# Changes in a nanobody against Phage-Barnase-EndoU-ColicinE5/D-RelE like nuclease 3 domain-containing protein

Target sequence, possibly one domain of the protein: MLMRPKRIISHEFESIFNGNIILDYDIEQKLNNKHKVYKEDLLDVISDPYLIVMRATQKSPINTSRITSSGIVYEILCESESNRVMFVVGRLFKDGNLFIITAYWANNSLAAFYYQESEALRNE

Starting nanobody, the first reference, numbered sequentially along the chain: EVQLAESGGGLVEPGGSLRLSCAASGRIGDIVTMGWGRQAPGKQRELVATILGEELIYYVDSVKGRFTISRDNAKNTVYLQMNSLKPEDTAVYYCNAFTLDEDGDKQESWGQGTQVTVSS

Structures and outcomes alike are computed, not measured: a model generates each interface, and scoring that interface gives the predicted effect on binding.

## I51→S and L52→E

Q: Two neighbours in CDR2 become polar or charged: I51→S and L52→E. What happens to predicted affinity?

A: Predicted affinity decreases by a large margin, so the reference stays as it is. The binder's L52 lies against the target's M54 and F113. E52 still reaches both, but its negative charge now sits close to the target's E75. Position 51 only grazes target F113, before and after. The likely reason is that an acid suits neither the nonpolar neighbours nor the nearby acid.

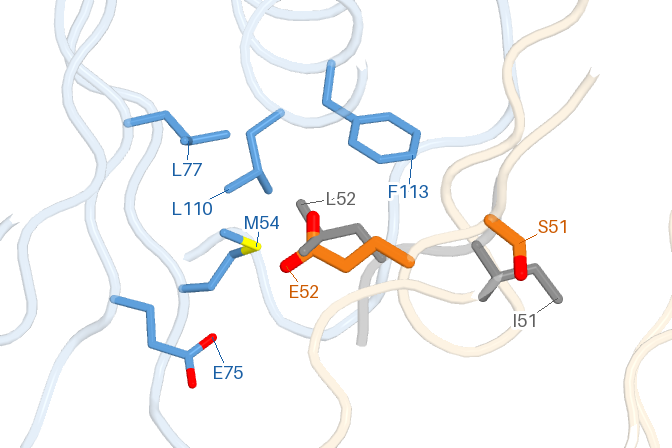
Close-up of L52→E and I51→S, with the old side chain in gray, the new one in orange and target residues M54, E75, L77, L110 and F113 in blue. The close-ups each come from a single predicted structure, whose polar contacts are dashed; the text goes by what most predictions agree on, which may be fewer bonds.

## L52→A and I57→L

Q: L52→A shortens a CDR2 side chain, and I57→L swaps one nonpolar residue for another further along the loop. Is this mutant better or worse than the reference?

A: It is worse: predicted affinity is lower, and neither change is kept. A52 still touches the target's F113 but no longer reaches M54, probably because alanine is so much smaller than leucine. L57 keeps what I57 had, a hydrogen bond from the binder's backbone to target Q116. Elsewhere, binder E55 loses its contact with target P5.

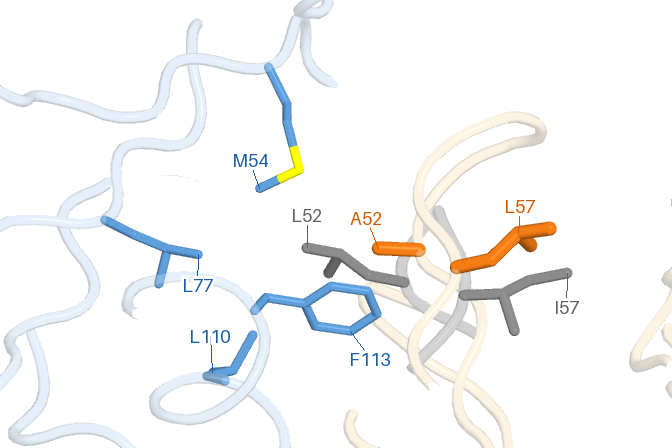
Close-up of L52→A and I57→L, with target residues M54, L77, L110 and F113.

## Y58→F and D101→Y

Q: Y58→F removes a hydroxyl at the end of CDR2, while D101→Y puts an aromatic ring in place of an acid in CDR3. How does the pair compare with the reference?

A: Predicted affinity increases, and both changes are carried forward in a new reference. F58 covers the target's A112 and F113 just as Y58 did. Y101 makes only slight contact with target P61 and I62, where D101 grazed I62 alone. The contacts don't really explain the gain, and the two changes can't be separated here.

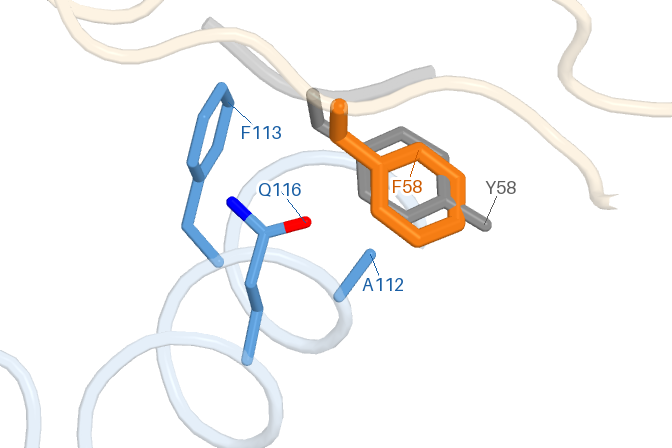
Close-up of Y58→F, with target residues A112, F113 and Q116.

## D30→R, E54→D and Q107→E

Q: D30→R reverses a charge in CDR1, E54→D shortens an acid in CDR2, and Q107→E adds a charge in CDR3. What is the combined effect?

A: Predicted affinity is lower than the reference's, so all three changes are dropped. D30 sits near the target's E75, acid beside acid. R30 instead forms a salt bridge with E75, but it also comes close to target R7, another positive charge. D54 loses the salt bridge that E54 made with target K6, plausibly because its side chain is shorter. Position 107 has no steady contact either way. Backbone hydrogen bonds from binder G104 and K106 to target Y104 also disappear, so the cost has several possible sources.

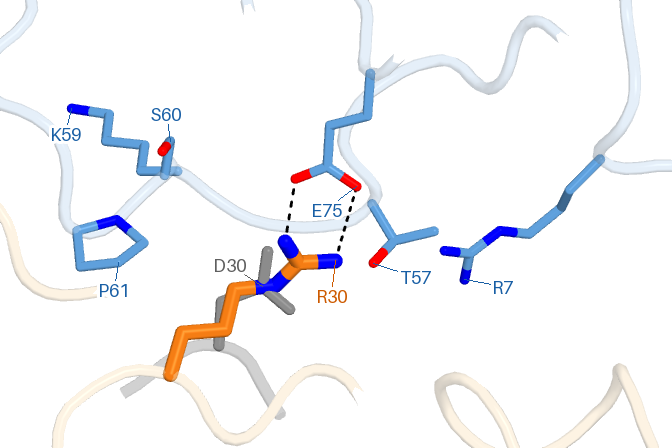
Close-up of D30→R, with target residues R7, T57, K59, S60, P61 and E75.

## V32→A, N96→V and D103→E

Q: V32→A trims a nonpolar residue in CDR1. In CDR3, N96→V removes a polar group and D103→E lengthens an acid. Does the mutant hold up?

A: No, predicted affinity falls far below the reference, which remains in place. The model no longer settles on a dependable placement, so there are no new contacts to read. In the reference, V32 rests on the target's F87, while N96 and D103 only brush target S109 and K30. Losing nonpolar cover over F87 may matter most, but this mutant can't prove it.

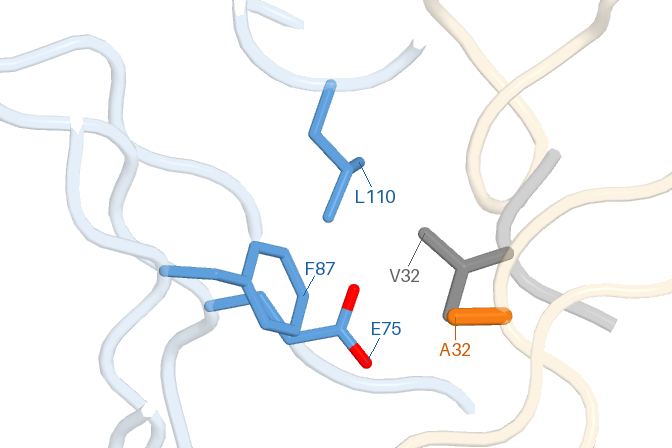
Close-up of V32→A, with target residues E75, F87 and L110.

## G29→L, L100→A and Y101→Q

Q: G29→L adds a nonpolar side chain in CDR1, L100→A shrinks one in CDR3, and Y101→Q replaces a ring with an amide. Where does predicted affinity go?

A: It decreases greatly, and the reference is unchanged. The whole binder shifts on the target. L29 gains contact with target I62 and a backbone hydrogen bond to S60, and Q101 gains one to Y104. Against that, A100 only skims F87, which L100 had covered, and binder D105 loses its salt bridge with target K30. Alanine is probably too small to hold the contact at position 100, though the shift could come from any of the three changes.

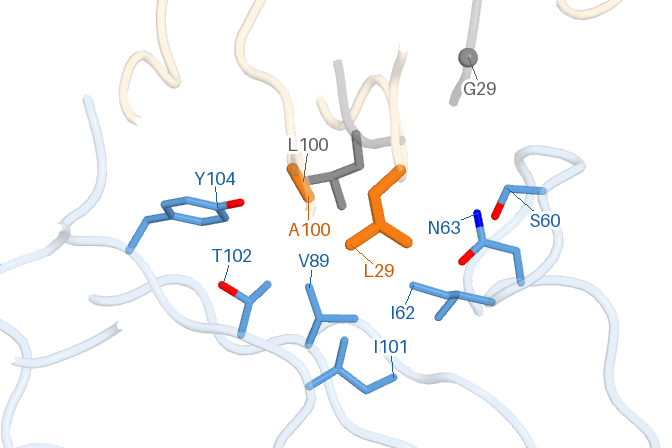
Close-up of L100→A and G29→L, with target residues S60, I62, N63, V89, I101, T102 and Y104.

## D30→K, L100→E and K106→P

Q: D30→K reverses the charge in CDR1, L100→E places an acid in CDR3, and K106→P swaps a lysine for a proline nearby. How does this mutant fare?

A: Predicted affinity is higher, and all three changes pass into the new reference. K30 forms a salt bridge with the target's E75, where D30 had placed like charges together. E100 gives up contact with target F87 but hydrogen-bonds to Y104 and lies against it. P106 touches target H35 and Y104, though the backbone hydrogen bond from position 106 is gone. Opposite charges at position 30 are a plausible part of the gain. They are not enough on their own, since R30 made the same bridge in a weaker mutant.

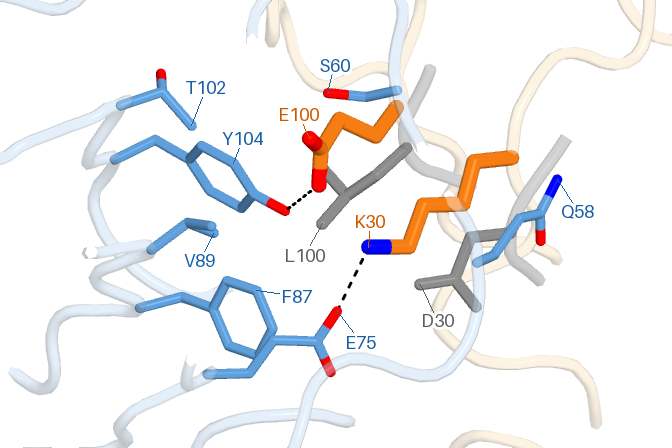
Close-up of L100→E and D30→K, with target residues Q58, S60, E75, F87, V89, T102 and Y104.

## F98→W and G104→S

Q: Two CDR3 changes are made together: F98→W enlarges an aromatic side chain, and G104→S adds a small polar one. What does the model predict?

A: It predicts a much lower affinity, and the reference stands. No reliable placement of the binder comes out. In the reference, F98 sits against the target's Y104, N107 and L110, and the backbone of G104 hydrogen-bonds to target T102. Tryptophan may simply be too large for the space at position 98, but the serine can't be ruled out as the cause.

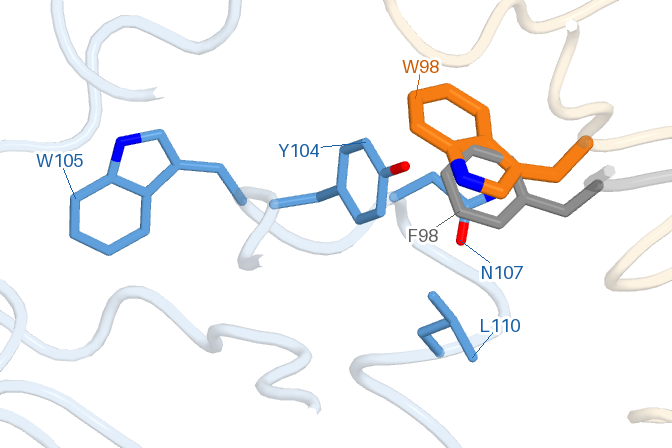
Close-up of F98→W, with target residues Y104, W105, N107 and L110.

## F58→Y, F98→L and G104→L

Q: F58→Y restores a hydroxyl in CDR2, while F98→L and G104→L place leucines in CDR3. Does the balance move?

A: Hardly at all: predicted affinity is about the same, and the reference keeps its own residues. Y58 covers the target's A112 and F113 as F58 does. L98 lets go of target Y104 but holds N107 and L110, probably because leucine is smaller yet still nonpolar. L104 keeps the backbone hydrogen bond to target T102 and adds contact with I101 and T102.

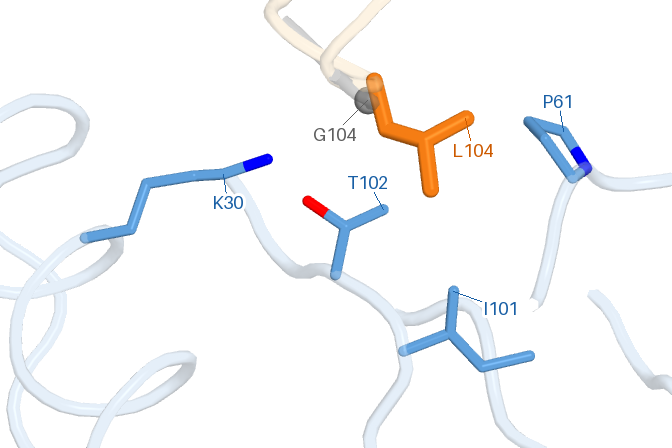
Close-up of G104→L, with target residues K30, P61, I101 and T102.

## T33→K, L56→T and D105→L

Q: T33→K brings a charge into CDR1, L56→T makes a CDR2 side chain more polar, and D105→L removes a charge from CDR3. Can the interface absorb all three?

A: Apparently not, as predicted affinity drops a long way and none of the changes is kept. The binder's placement becomes unreliable. In the reference, T33 touches the target's S109, L110 and F113, and L56 also rests on F113. D105 forms salt bridges with target K30 and K34 and a hydrogen bond with H35. A charged lysine is likely a poor match for the nonpolar L110 and F113, but the three effects can't be untangled.

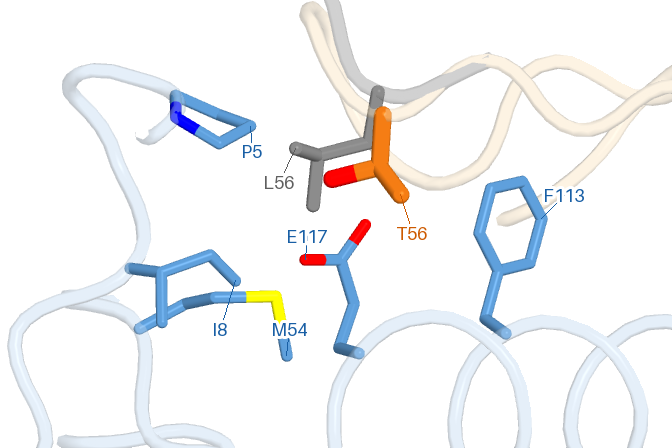
Close-up of L56→T, laid onto the earlier design's pose, with target residues P5, I8, M54, F113 and E117.

## G29→N, L52→F and L56→Y

Q: G29→N adds a polar side chain in CDR1, while L52→F and L56→Y bring larger aromatic residues into CDR2. Do they help?

A: They do not: predicted affinity is far lower, and the reference holds. Yet the two rings touch more of the target. F52 reaches M54, F87, L110 and F113, and Y56 meets I8, M54 and F113. Meanwhile binder V32 loses its contact with target F87, and N29 finds no steady partner. Perhaps the bulkier rings disturb their surroundings. Extra contacts alone, at any rate, don't bring a better prediction.

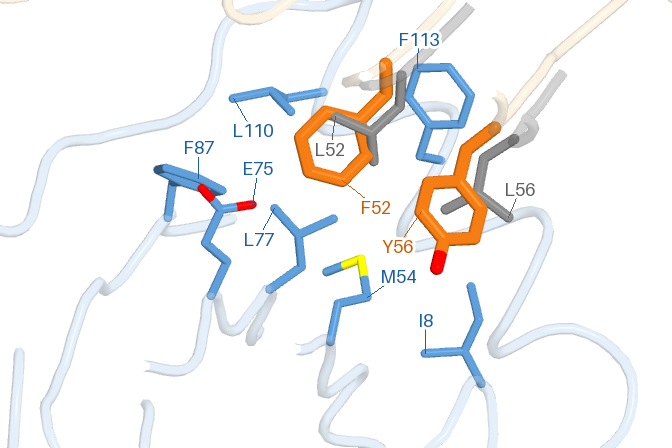
Close-up of L52→F and L56→Y, with target residues I8, M54, E75, L77, F87, L110 and F113.

## K30→S, F58→Y and E108→D

Q: K30→S removes a charge in CDR1, F58→Y adds a hydroxyl in CDR2, and E108→D shortens an acid in CDR3. What becomes of the reference's lead?

A: The lead survives, because predicted affinity is lower in this mutant. S30 only grazes the target's Q58 and P61, and the salt bridge from K30 to target E75 is gone. Y58 still covers A112 and F113, and D108 keeps E108's hydrogen bond and contact with target N107. The lost charge pair is the likeliest reason, though the backbone hydrogen bond from binder G104 to target T102 also vanishes.

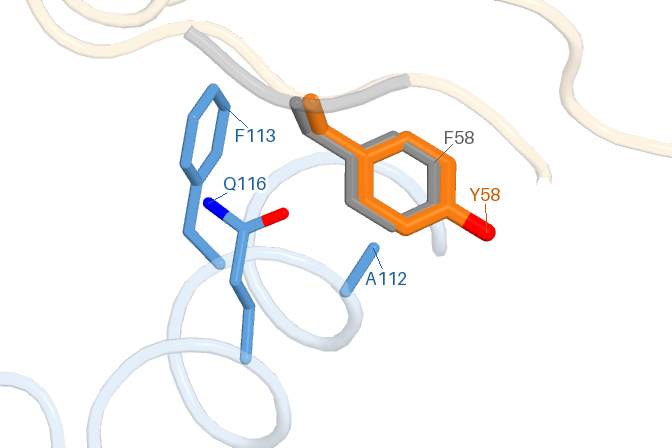
Close-up of F58→Y, with target residues A112, F113 and Q116.

## T50→Y, F58→V and P106→L

Q: T50→Y enlarges one CDR2 residue, F58→V shrinks another, and P106→L replaces a proline in CDR3. Is the result an improvement?

A: It is a large step down in predicted affinity, so nothing is carried forward. Once again the model finds no trustworthy placement. The reference has T50 against the target's F113, F58 against A112 and F113, and P106 against H35 and Y104. Valine lacks the broad ring of phenylalanine and probably covers less of the target, but the other two changes may share the blame.

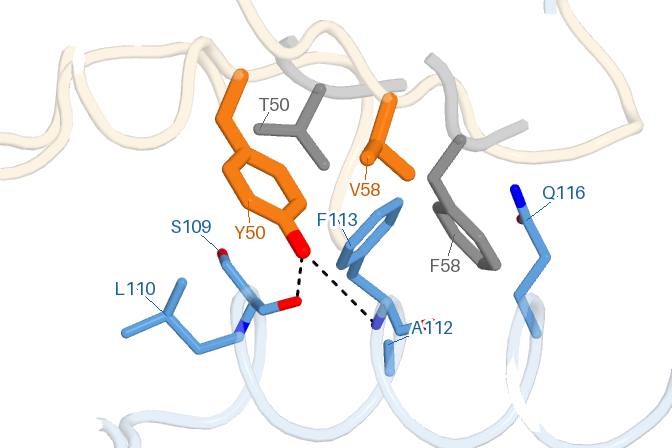
Close-up of F58→V and T50→Y, with target residues S109, L110, A112, F113 and Q116.

## G29→F, F98→L and E108→D

Q: G29→F puts an aromatic ring in CDR1, F98→L trades a ring for a leucine in CDR3, and E108→D shortens an acid there. How do they do together?

A: Predicted affinity increases, and this mutant becomes the reference with all three changes. F29 lies against the target's K59, where G29 only grazed Q58. L98 keeps N107 and L110 but gives up Y104, and D108 holds N107 as E108 did. Binder T50 also gains a hydrogen bond to target S109. The new contact from F29 may contribute, since glycine has no side chain to offer, but no mutant tests it alone.

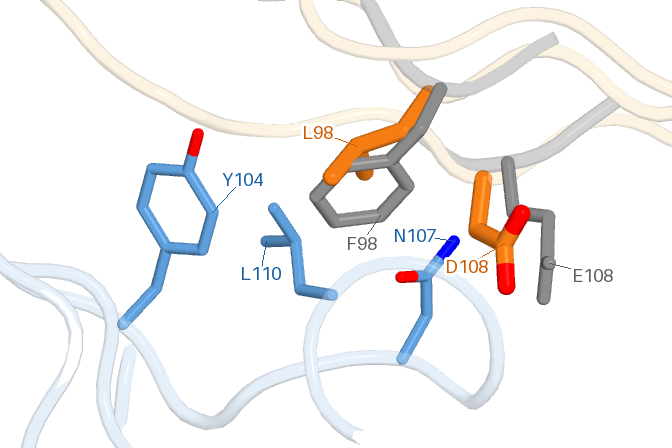
Close-up of F98→L and E108→D, with target residues Y104, N107 and L110.

## I57→Y and D105→Y

Q: Two tyrosines go in, I57→Y in CDR2 and D105→Y in CDR3. Which way does the prediction lean?

A: Neither way: predicted affinity is essentially unchanged, and the reference stays. Y57 keeps the backbone hydrogen bond to the target's Q116. Y105 loses the salt bridges to target K30 and K34 and the hydrogen bond to H35, but its ring rests on K34 and H35. That contact may offset the lost charge pairing.

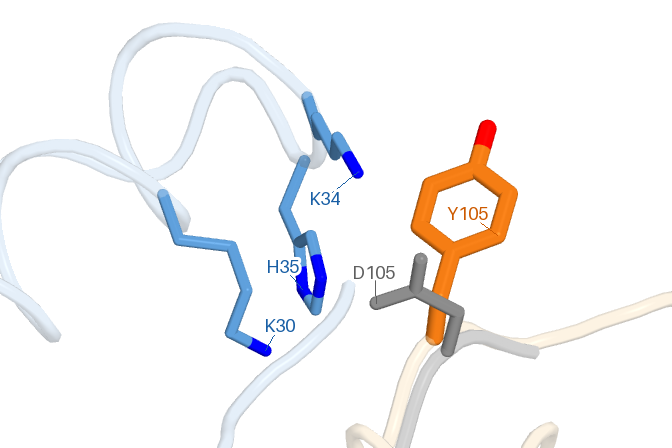
Close-up of D105→Y, with target residues K30, K34 and H35.

## V32→G, T33→M and E100→V

Q: V32→G strips a side chain from CDR1, T33→M lengthens its neighbour, and E100→V replaces an acid in CDR3 with a nonpolar residue. What follows?

A: A steep fall in predicted affinity follows, and the reference is kept. The binder has no dependable placement. In the reference, V32 covers the target's F87, T33 touches S109 and L110, and E100 hydrogen-bonds to Y104. Glycine leaves nothing to cover F87, which is a plausible cause, though not an isolated one.

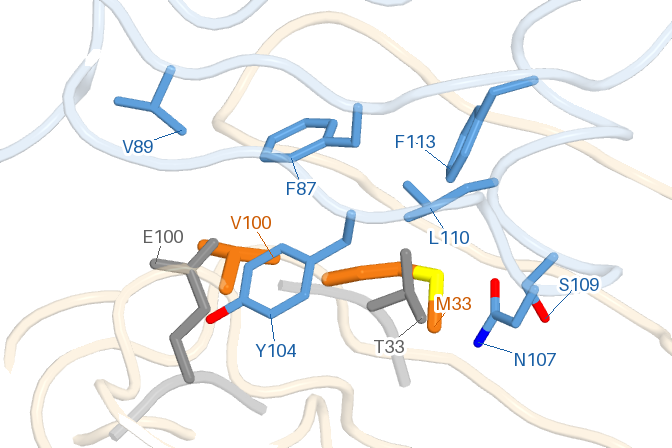
Close-up of T33→M and E100→V, with target residues F87, V89, Y104, N107, S109, L110 and F113.

## The overall best design

The best design is the reference that carries G29→F, D30→K, Y58→F, F98→L, L100→E, D101→Y, K106→P and E108→D. Its predicted affinity is far higher than that of the starting nanobody.

Best nanobody: EVQLAESGGGLVEPGGSLRLSCAASGRIFKIVTMGWGRQAPGKQRELVATILGEELIFYVDSVKGRFTISRDNAKNTVYLQMNSLKPEDTAVYYCNALTEYEDGDPQDSWGQGTQVTVSS

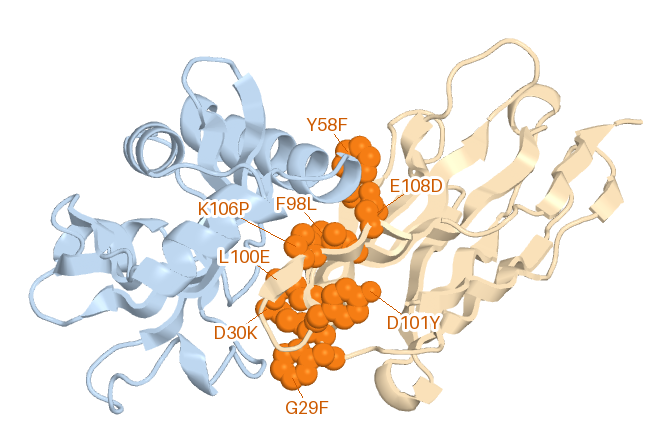
The whole final complex, with the target in pale blue, the binder in pale orange and the side chains that differ from the start as orange spheres.

## What this target wants from a binder

The predictions favor a nonpolar CDR2 face over the target's M54 and F113. Leucine is the best residue seen at binder positions 52 and 56: every replacement tried there, whether smaller, larger, polar or charged, sits in a weaker mutant. Position 58 wants a ring over target A112 and F113, and phenylalanine and tyrosine make the same contacts. In CDR1, V32 over target F87 and T33 beside S109 and L110 are best left alone, since every mutant that alters them loses its reliable placement.

Charge matters near the target's E75. Lysine at binder position 30 suits it, while acids at 30 or 52 bring like charges together. In CDR3, E100 pairs well with target Y104, and the mutants with alanine or valine there do much worse. Position 98 accepts phenylalanine or leucine, but tryptophan appears only in a failed mutant. An acid at 108 serves target N107, whether glutamate or aspartate. At 105, aspartate pairs with target K30 and K34, and tyrosine seems a workable alternative.

The things to avoid are acids beside E75, lost nonpolar cover over F87 and F113, and bulk added only to gain contacts. Most changes were made in company, so these lessons are leads to test one at a time, not settled rules.